Researcher: The target is the DUF3848 domain-containing protein from Agathobacter rectalis: MDENVIEIKKQVRKVIELLEQRIILEPNRPILKTLYDRYMKAEEIISSNEDISKIMISGGCRAYLDAFSDYMNPLLGEMDKAEKMLSNLKK

The starting nanobody, numbered sequentially, is: DVQLVESGGGSVQAGGSLRLSCAASGRNTIFYELAWFRQAPGKEREFVVAINQVRGTTSYADSVKGRFTISVDNAKDTVYLQMNSLKPEDTAVYYCAARRSEVRRGEEYDYWGLGTQVTVSS

The two are predicted to dock like this:
């Protein structure tokens, strides 16, 4: 397995775990479930060796900031890392 | 670095009720899934109930449906098992278990309590 693919899979899993904790603490924020579903699909795509162009996590940081104002939240930082890793893989 | 401690066990007559508590302590006590298991003498440990906090779903063993209710108070880091209409066959050590996140296939619960005895006499 490509080292870059291994690294993005780890990053996606990290985001998923943070999203799970946020959903449990803030169950009435639908955007968190939307982001969670996107990252779960991304993990499935990577694990099945499907075309990474099908991964739809880009724009997640923007969507988060449209709904939340906590710019220093660790979830936002980890999503940004995942989106950058995906952008690099598509080159 | 998480500890689960059950309480509320004891002896009760058939038809009675008990409420078990499981207090979580440690660095991160927010769990993807929480469950109760039980083990009667000479038997294997059996599933009683689980609650998935991300999906909002609960699953009960057939033998306890309609009699037992799981609930979670995340502000107190405590999961409860309300046991009504108790029967002698509910006699067992009851264990609290927790899983921190959705882990792929074949995983067991990450954390287990030491158990609390429930005895139901006829």
């Amino acid at each position: 397995m490509d080292e870059n693919v291994i690294e993005i899979k780890k990053q996606v899993r990290k985001v998923i775990e943070l999203l799970e904790q946020r959903i449990i603490l803030e169950p009435n924020r639908p955007i968190l479930k939307t982001l969670y579903d996107r990252y779960m699909k991304a993990e499935e795509i990577i694990s099945s060796n499907e075309d990474i162009s099908k991964i739809m996590i880009s724009g997640g940081c923007r969507a988060y900031l449209d709904a939340f104002s906590d710019y220093m939240n660790p979830l936002l930082g980890e999503m940004d890392k995942a989106e950058k890793m995906l952008s690099n893989l598509k080159k | 670095d998480v500890q689960l401690v059950e309480s509320g066990g004891g002896s009760v007559q058939a038809g009675g009720s008990l409420r078990l508590s499981c207090a979580a302590s440690g660095r991160n006590t927010i769990f993807y899934e929480l469950a109760w298991f039980r083990q009667a003498p000479g038997k294997e440990r059996e599933f009683v109930v689980a609650i998935n906090q991300v999906r909002g779903t609960t699953s009960y063993a057939d033998s306890v449906k309609g009699r037992f209710t799981i609930s979670v108070d995340n502000a107190k880091d405590t999961v409860y098992l309300q046991m009504n209409s108790l029967k002698p066959e509910d006699t067992a050590v009851y264990y609290c278990a927790a899983r921190r996140s959705e882990v792929r296939r074949g995983e067991e619960y990450d954390y287990w309590g030491l158990g609390t005895q429930v005895t139901v006499s006829s």

Modeller: Every structure and outcome here is a model's prediction, plausible but untested.

Researcher: The first candidate carries N28->Q in CDR1 and E102->Y in CDR3. N28 hydrogen-bonds to target Q21, while E102 hydrogen-bonds to target Y36 and lies near target E20. What happens?

Modeller: The modelled interaction gets much stronger, making this the baseline. Q28 only grazes Q21. Y102 meets target M40 and forms a backbone hydrogen bond to E20, and binder V103 gains target I16. Removing the repulsion between two glutamates probably helps, though neither mutation is tested alone.

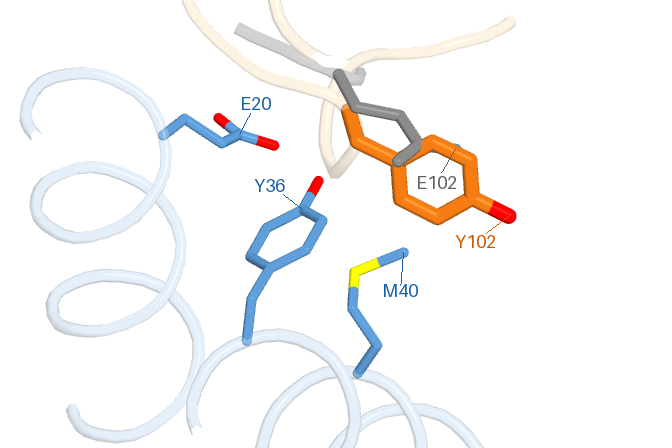
E102->Y with target E20, Y36 and M40; in close-ups, old side chains are gray, new ones orange and target residues blue. Here and below, any dashes link polar atoms that lie close in one sampled model; a bond that most other predictions lack is treated as absent in the text.

Researcher: And Y32->V in CDR1, where the tyrosine rests against target E20?

Modeller: This strengthens the modelled interaction and is carried forward. V32 still touches E20, and binder Y102 loses target M40. In CDR2, V54 gains target I23, while R55 meets target Y36 and forms a salt bridge with target D37. The smaller side chain may let that loop settle closer.

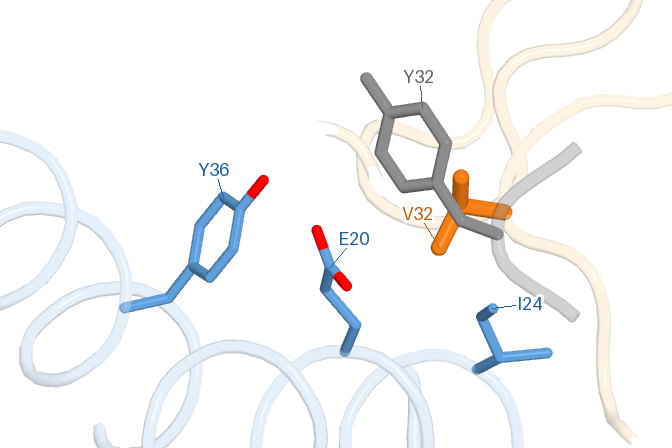
Y32->V with target E20, I24 and Y36.

Researcher: What about Y102->N with R104->S? Y102 holds target E20 through its backbone, and R104 has no lasting contact.

Modeller: The modelled interaction holds about level, so the baseline stays. N102 keeps the backbone bond and adds a hydrogen bond to target Y36, S104 stays free, and binder R55 loses its contacts. Gains and losses may cancel, and the ring at 102 seems dispensable.

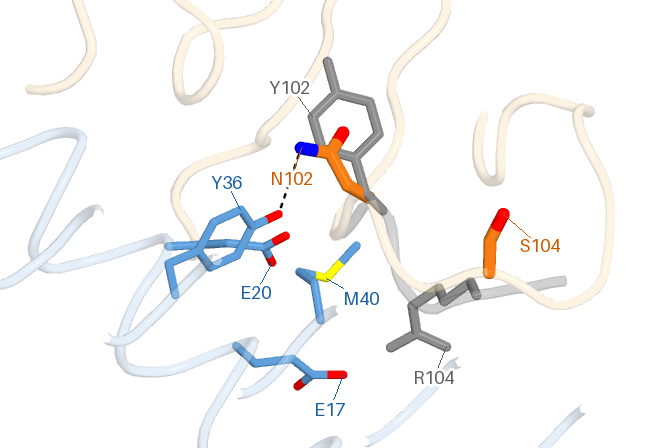
Y102->N and R104->S with target E17, E20, Y36 and M40.

Researcher: Suppose Y102->R comes with Q53->M, replacing the residue bonded to target E20 and one lying against target I24?

Modeller: That pair is dropped, as the modelled interaction gets far weaker. Both contacts persist, and binder V32 even gains I24, so the contacts leave the loss unexplained. Arginine forms no salt bridge with E20 despite their opposite charges.

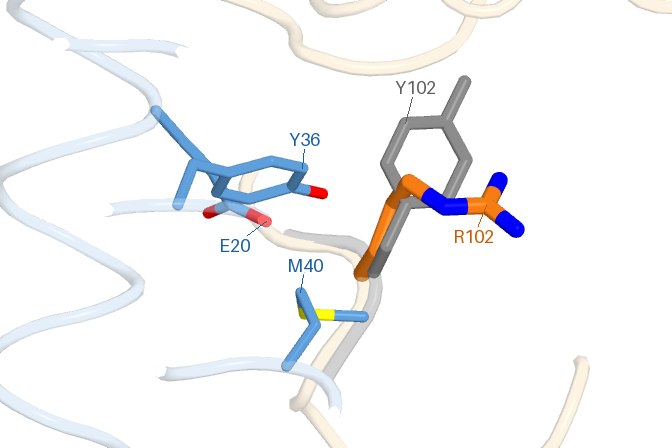
Y102->R with target E20, Y36 and M40.

Researcher: In CDR3, S101 hydrogen-bonds to target E20. How does S101->D fare?

Modeller: It weakens the modelled interaction sharply, and serine stays. D101 hardly reaches E20. The likely cause is trading a small hydrogen-bond donor for a carboxylate, which cannot donate and faces a like charge.

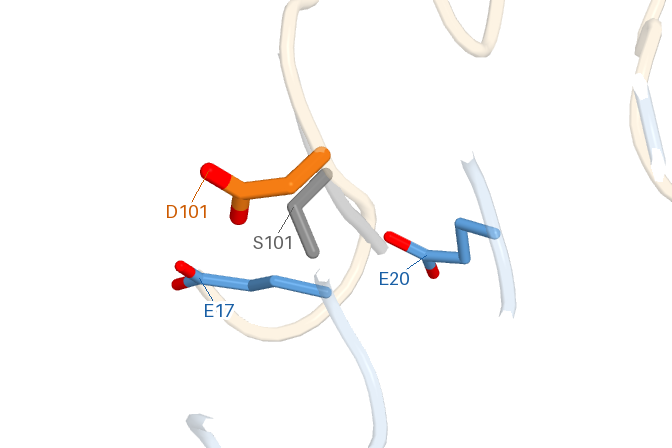
S101->D with target E17 and E20.

Researcher: Take F31->L and E33->G in CDR1. F31 just brushes target I24, and E33 has no stable contact.

Modeller: Together they give a stronger modelled interaction and a new baseline. Neither new residue holds the target, but binder V32 shifts from target E20 to I24, a better chemical match for valine. The benefit may be indirect, through loop shape, and cannot be assigned to either mutation.

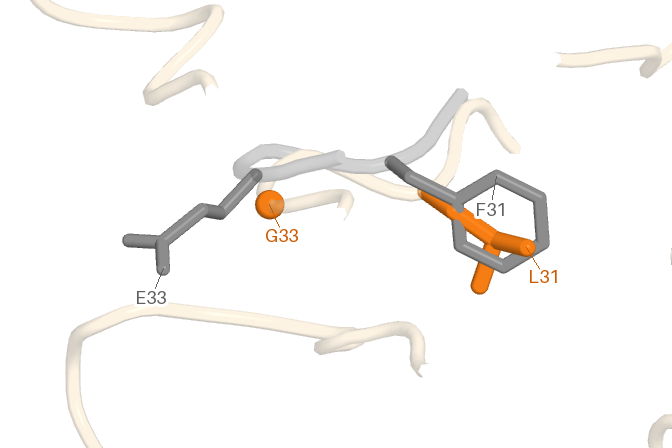
F31->L and E33->G, with no target residue near enough to draw.

Researcher: What follows from V32->Y with G56->Q? V32 leans on target I24, while G56 in CDR2 has no regular partner.

Modeller: A much weaker modelled interaction, so neither is kept. Y32 returns to target E20, and Q56 skims target P27 and K33. Binder Y102 and V103 gain target M40 and E17, respectively, but binder I30 loses its backbone bond to target Q21, and R55 leaves target Y36. Bulk at 32 again looks unhelpful, although Q56 may contribute.

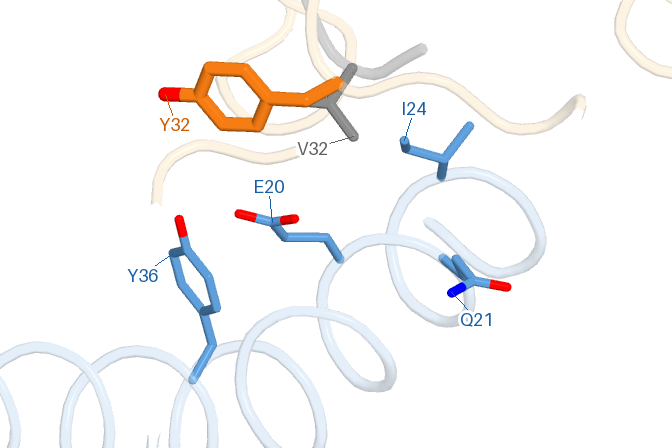
V32->Y with target E20, Q21, I24 and Y36.

Researcher: R100 in CDR3 only grazes target E20. Does R100->H matter?

Modeller: The modelled interaction weakens, so the baseline stands. H100 is just as marginal, but binder R55 loses its contact with target Y36. A small shift in pose is possible; the local contacts offer no explanation.

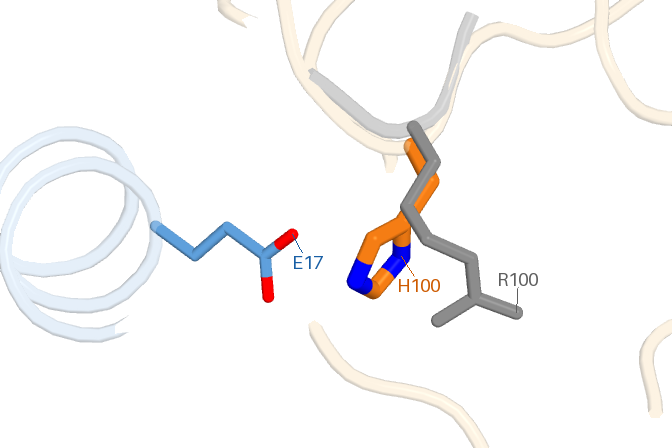
R100->H with target E17.

Researcher: How about S101->E with V103->F? S101 touches target E17 and bonds to E20, while V103 sits against target R13 and I16.

Modeller: The modelled interaction gets far weaker, and both are discarded. F103 keeps those neighbours and adds target M40, but E101 loses the hydrogen bond and brings negative charge near E17. That echoes aspartate at 101, though phenylalanine's share is unknown.

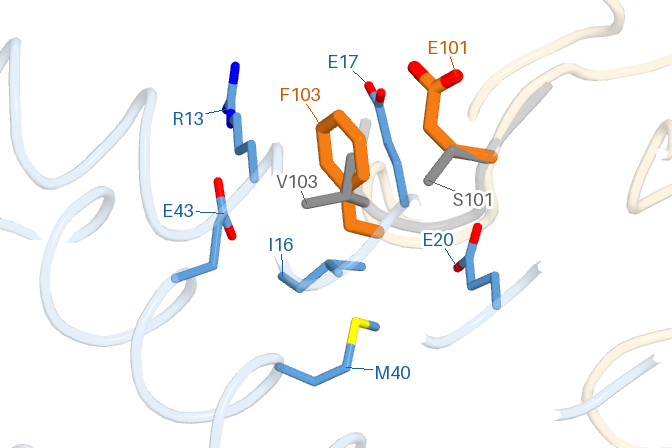
S101->E and V103->F with target R13, I16, E17, E20, M40 and E43.

Researcher: And S101->H with Y102->L, where both old residues hydrogen-bond to target E20?

Modeller: These weaken the modelled interaction greatly and are left behind. L102 retains the backbone bond and nestles against E20. H101 touches target E17 but loses serine's bond, suggesting that the trouble at 101 extends beyond negative charge.

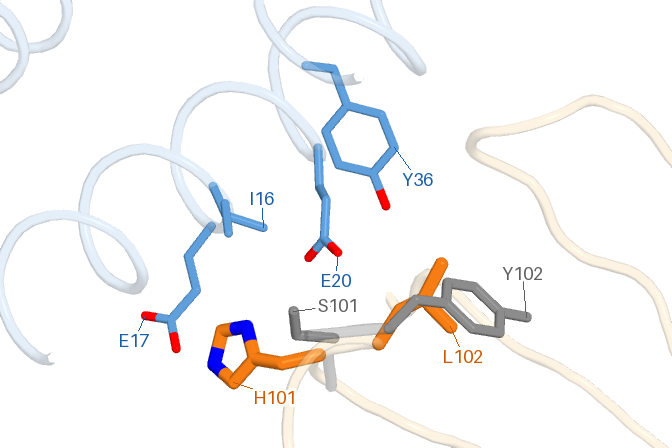
S101->H and Y102->L with target I16, E17, E20 and Y36.

Researcher: Consider V54->K with S101->K. V54 sits among target E20, I23, I24 and Y36, and S101 contacts target E17 and E20.

Modeller: The baseline remains, because the modelled interaction is much weaker. The model finds no reliable placement, so new contacts cannot be read. Plausibly, a long, charged lysine suits neither valine's largely hydrophobic site nor serine's position.

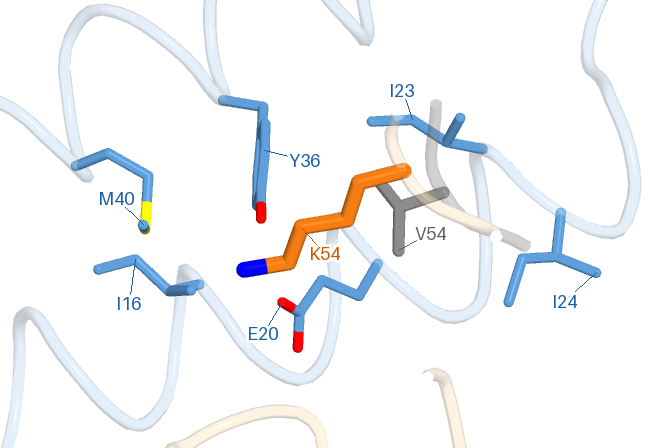
V54->K, overlaid on the earlier design's pose, with target I16, E20, I23, I24, Y36 and M40.

Researcher: What does V103->K do alone, given valine's contacts with target R13 and I16?

Modeller: It makes the modelled interaction weaker and is not retained. K103 still touches R13 and gains a salt bridge with target E17, but loses I16. An exposed ion pair probably fails to repay the lost hydrophobic contact.

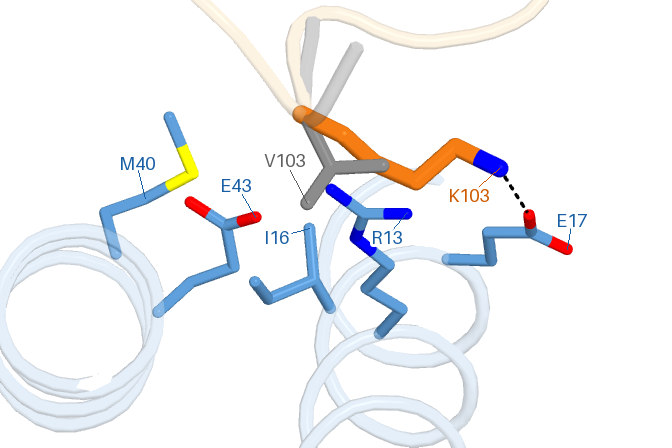
V103->K with target R13, I16, E17, M40 and E43.

Researcher: Here is I30->L with R100->I. I30 lies against target I24 and L25 and bonds to Q21 through its backbone; R100 skims target E20.

Modeller: The modelled interaction is essentially unchanged, as is the baseline. L30 preserves those contacts, I100 stays peripheral, and binder V32 regains E20. Leucine seems an adequate substitute, and positive charge at 100 appears inessential.

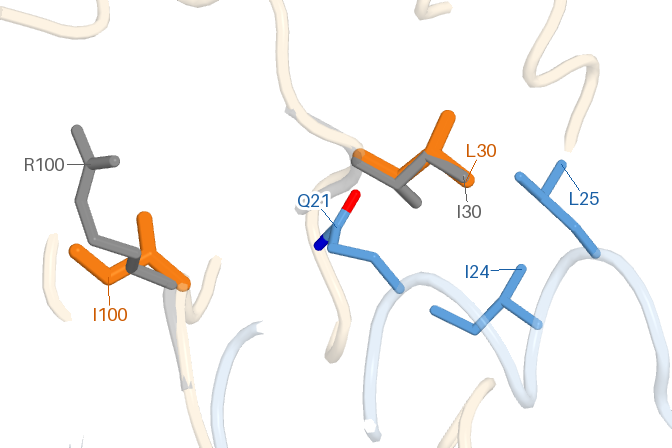
I30->L and R100->I with target Q21, I24 and L25.

Researcher: What of Q53->W with V54->L? Both old residues touch target I24, and V54 also meets target E20, I23 and Y36.

Modeller: With a far weaker modelled interaction, the pair is set aside. No dependable pose emerges. Both side chains grow, so crowding is plausible, but either could be responsible.

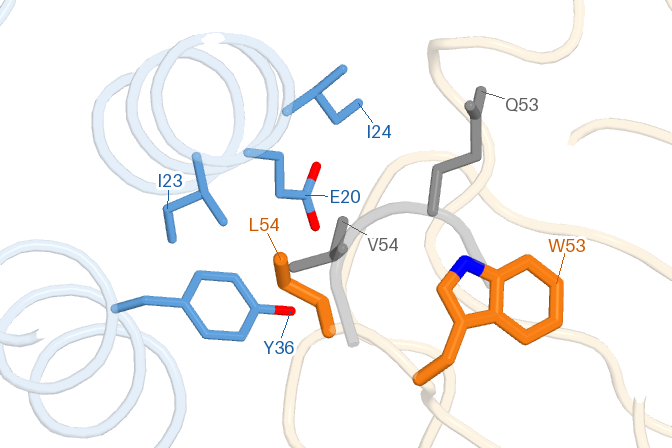
Q53->W and V54->L with target E20, I23, I24 and Y36.

Researcher: And S101->I with V103->T? Serine contacts target E17 and E20, and valine target R13 and I16.

Modeller: The modelled interaction weakens substantially, leaving the baseline in place. I101 touches I16 and E17 but lacks the bond to E20, while T103 trades I16 for target E43. Binder R100 gains a salt bridge with E17, which apparently cannot make up for those losses.

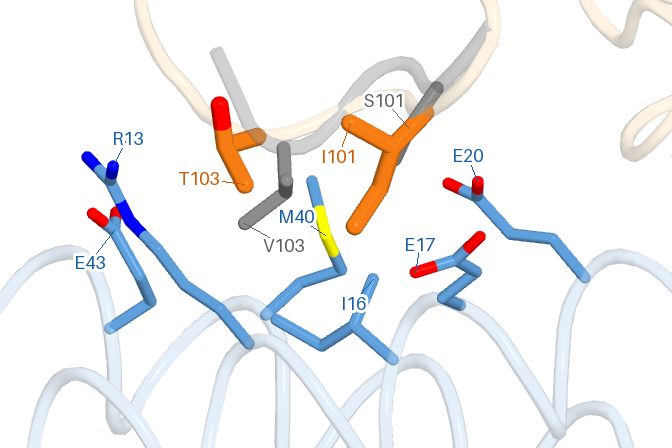
S101->I and V103->T with target R13, I16, E17, E20, M40 and E43.

Researcher: E107 in CDR3 has no persistent target contact. What does E107->D bring?

Modeller: No appreciable change in the modelled interaction, so glutamate stays. D107 also remains clear of the target, as might be expected for a conservative swap outside the interface.

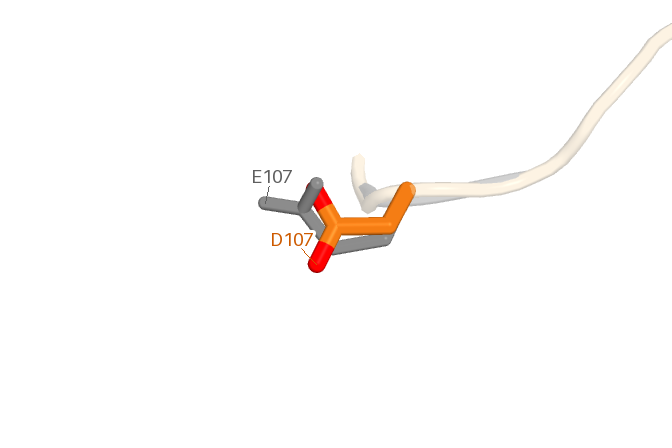
E107->D, with no target residue close enough to show.

Researcher: Which design comes out best overall?

Modeller: The one carrying N28->Q, F31->L, Y32->V, E33->G and E102->Y. Its modelled interaction is far stronger than at the start, and its interface is confidently predicted: DVQLVESGGGSVQAGGSLRLSCAASGRQTILVGLAWFRQAPGKEREFVVAINQVRGTTSYADSVKGRFTISVDNAKDTVYLQMNSLKPEDTAVYYCAARRSYVRRGEEYDYWGLGTQVTVSS

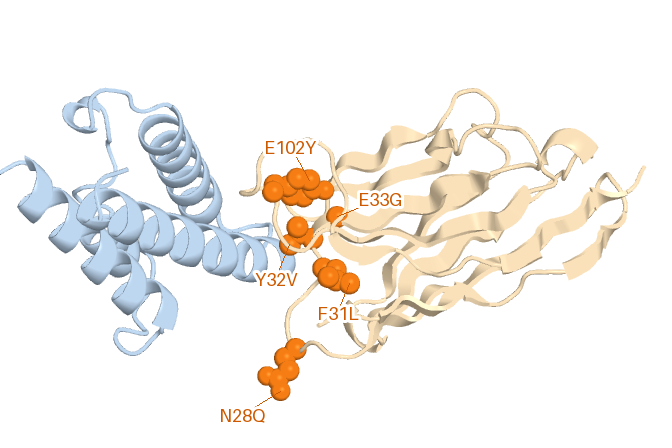
The final complex, target pale blue and binder pale orange, with side chains that differ from the start as orange spheres.

Researcher: What does this target want from a binder?

Modeller: The predictions favor compact side chains against its helical surface. Binder I30, V32, Q53 and V54 gather around target I24, with aliphatic residues suiting 30, 32 and 54. Binder T29 and the I30 backbone engage target Q21, while R55 meets target Y36 and pairs with D37.

In CDR3, they favor serine at 101 hydrogen-bonding to target E20, a neutral residue such as tyrosine or asparagine at 102 with its backbone bonded to E20, and valine at 103 against target I16.

They argue against replacing S101, placing acids near target E17 and E20, or trading hydrophobic contact at 103 for a salt bridge. Extra bulk at 32 also looks unfavorable, as it does at 53 and 54, although the evidence for those two comes only from paired mutations.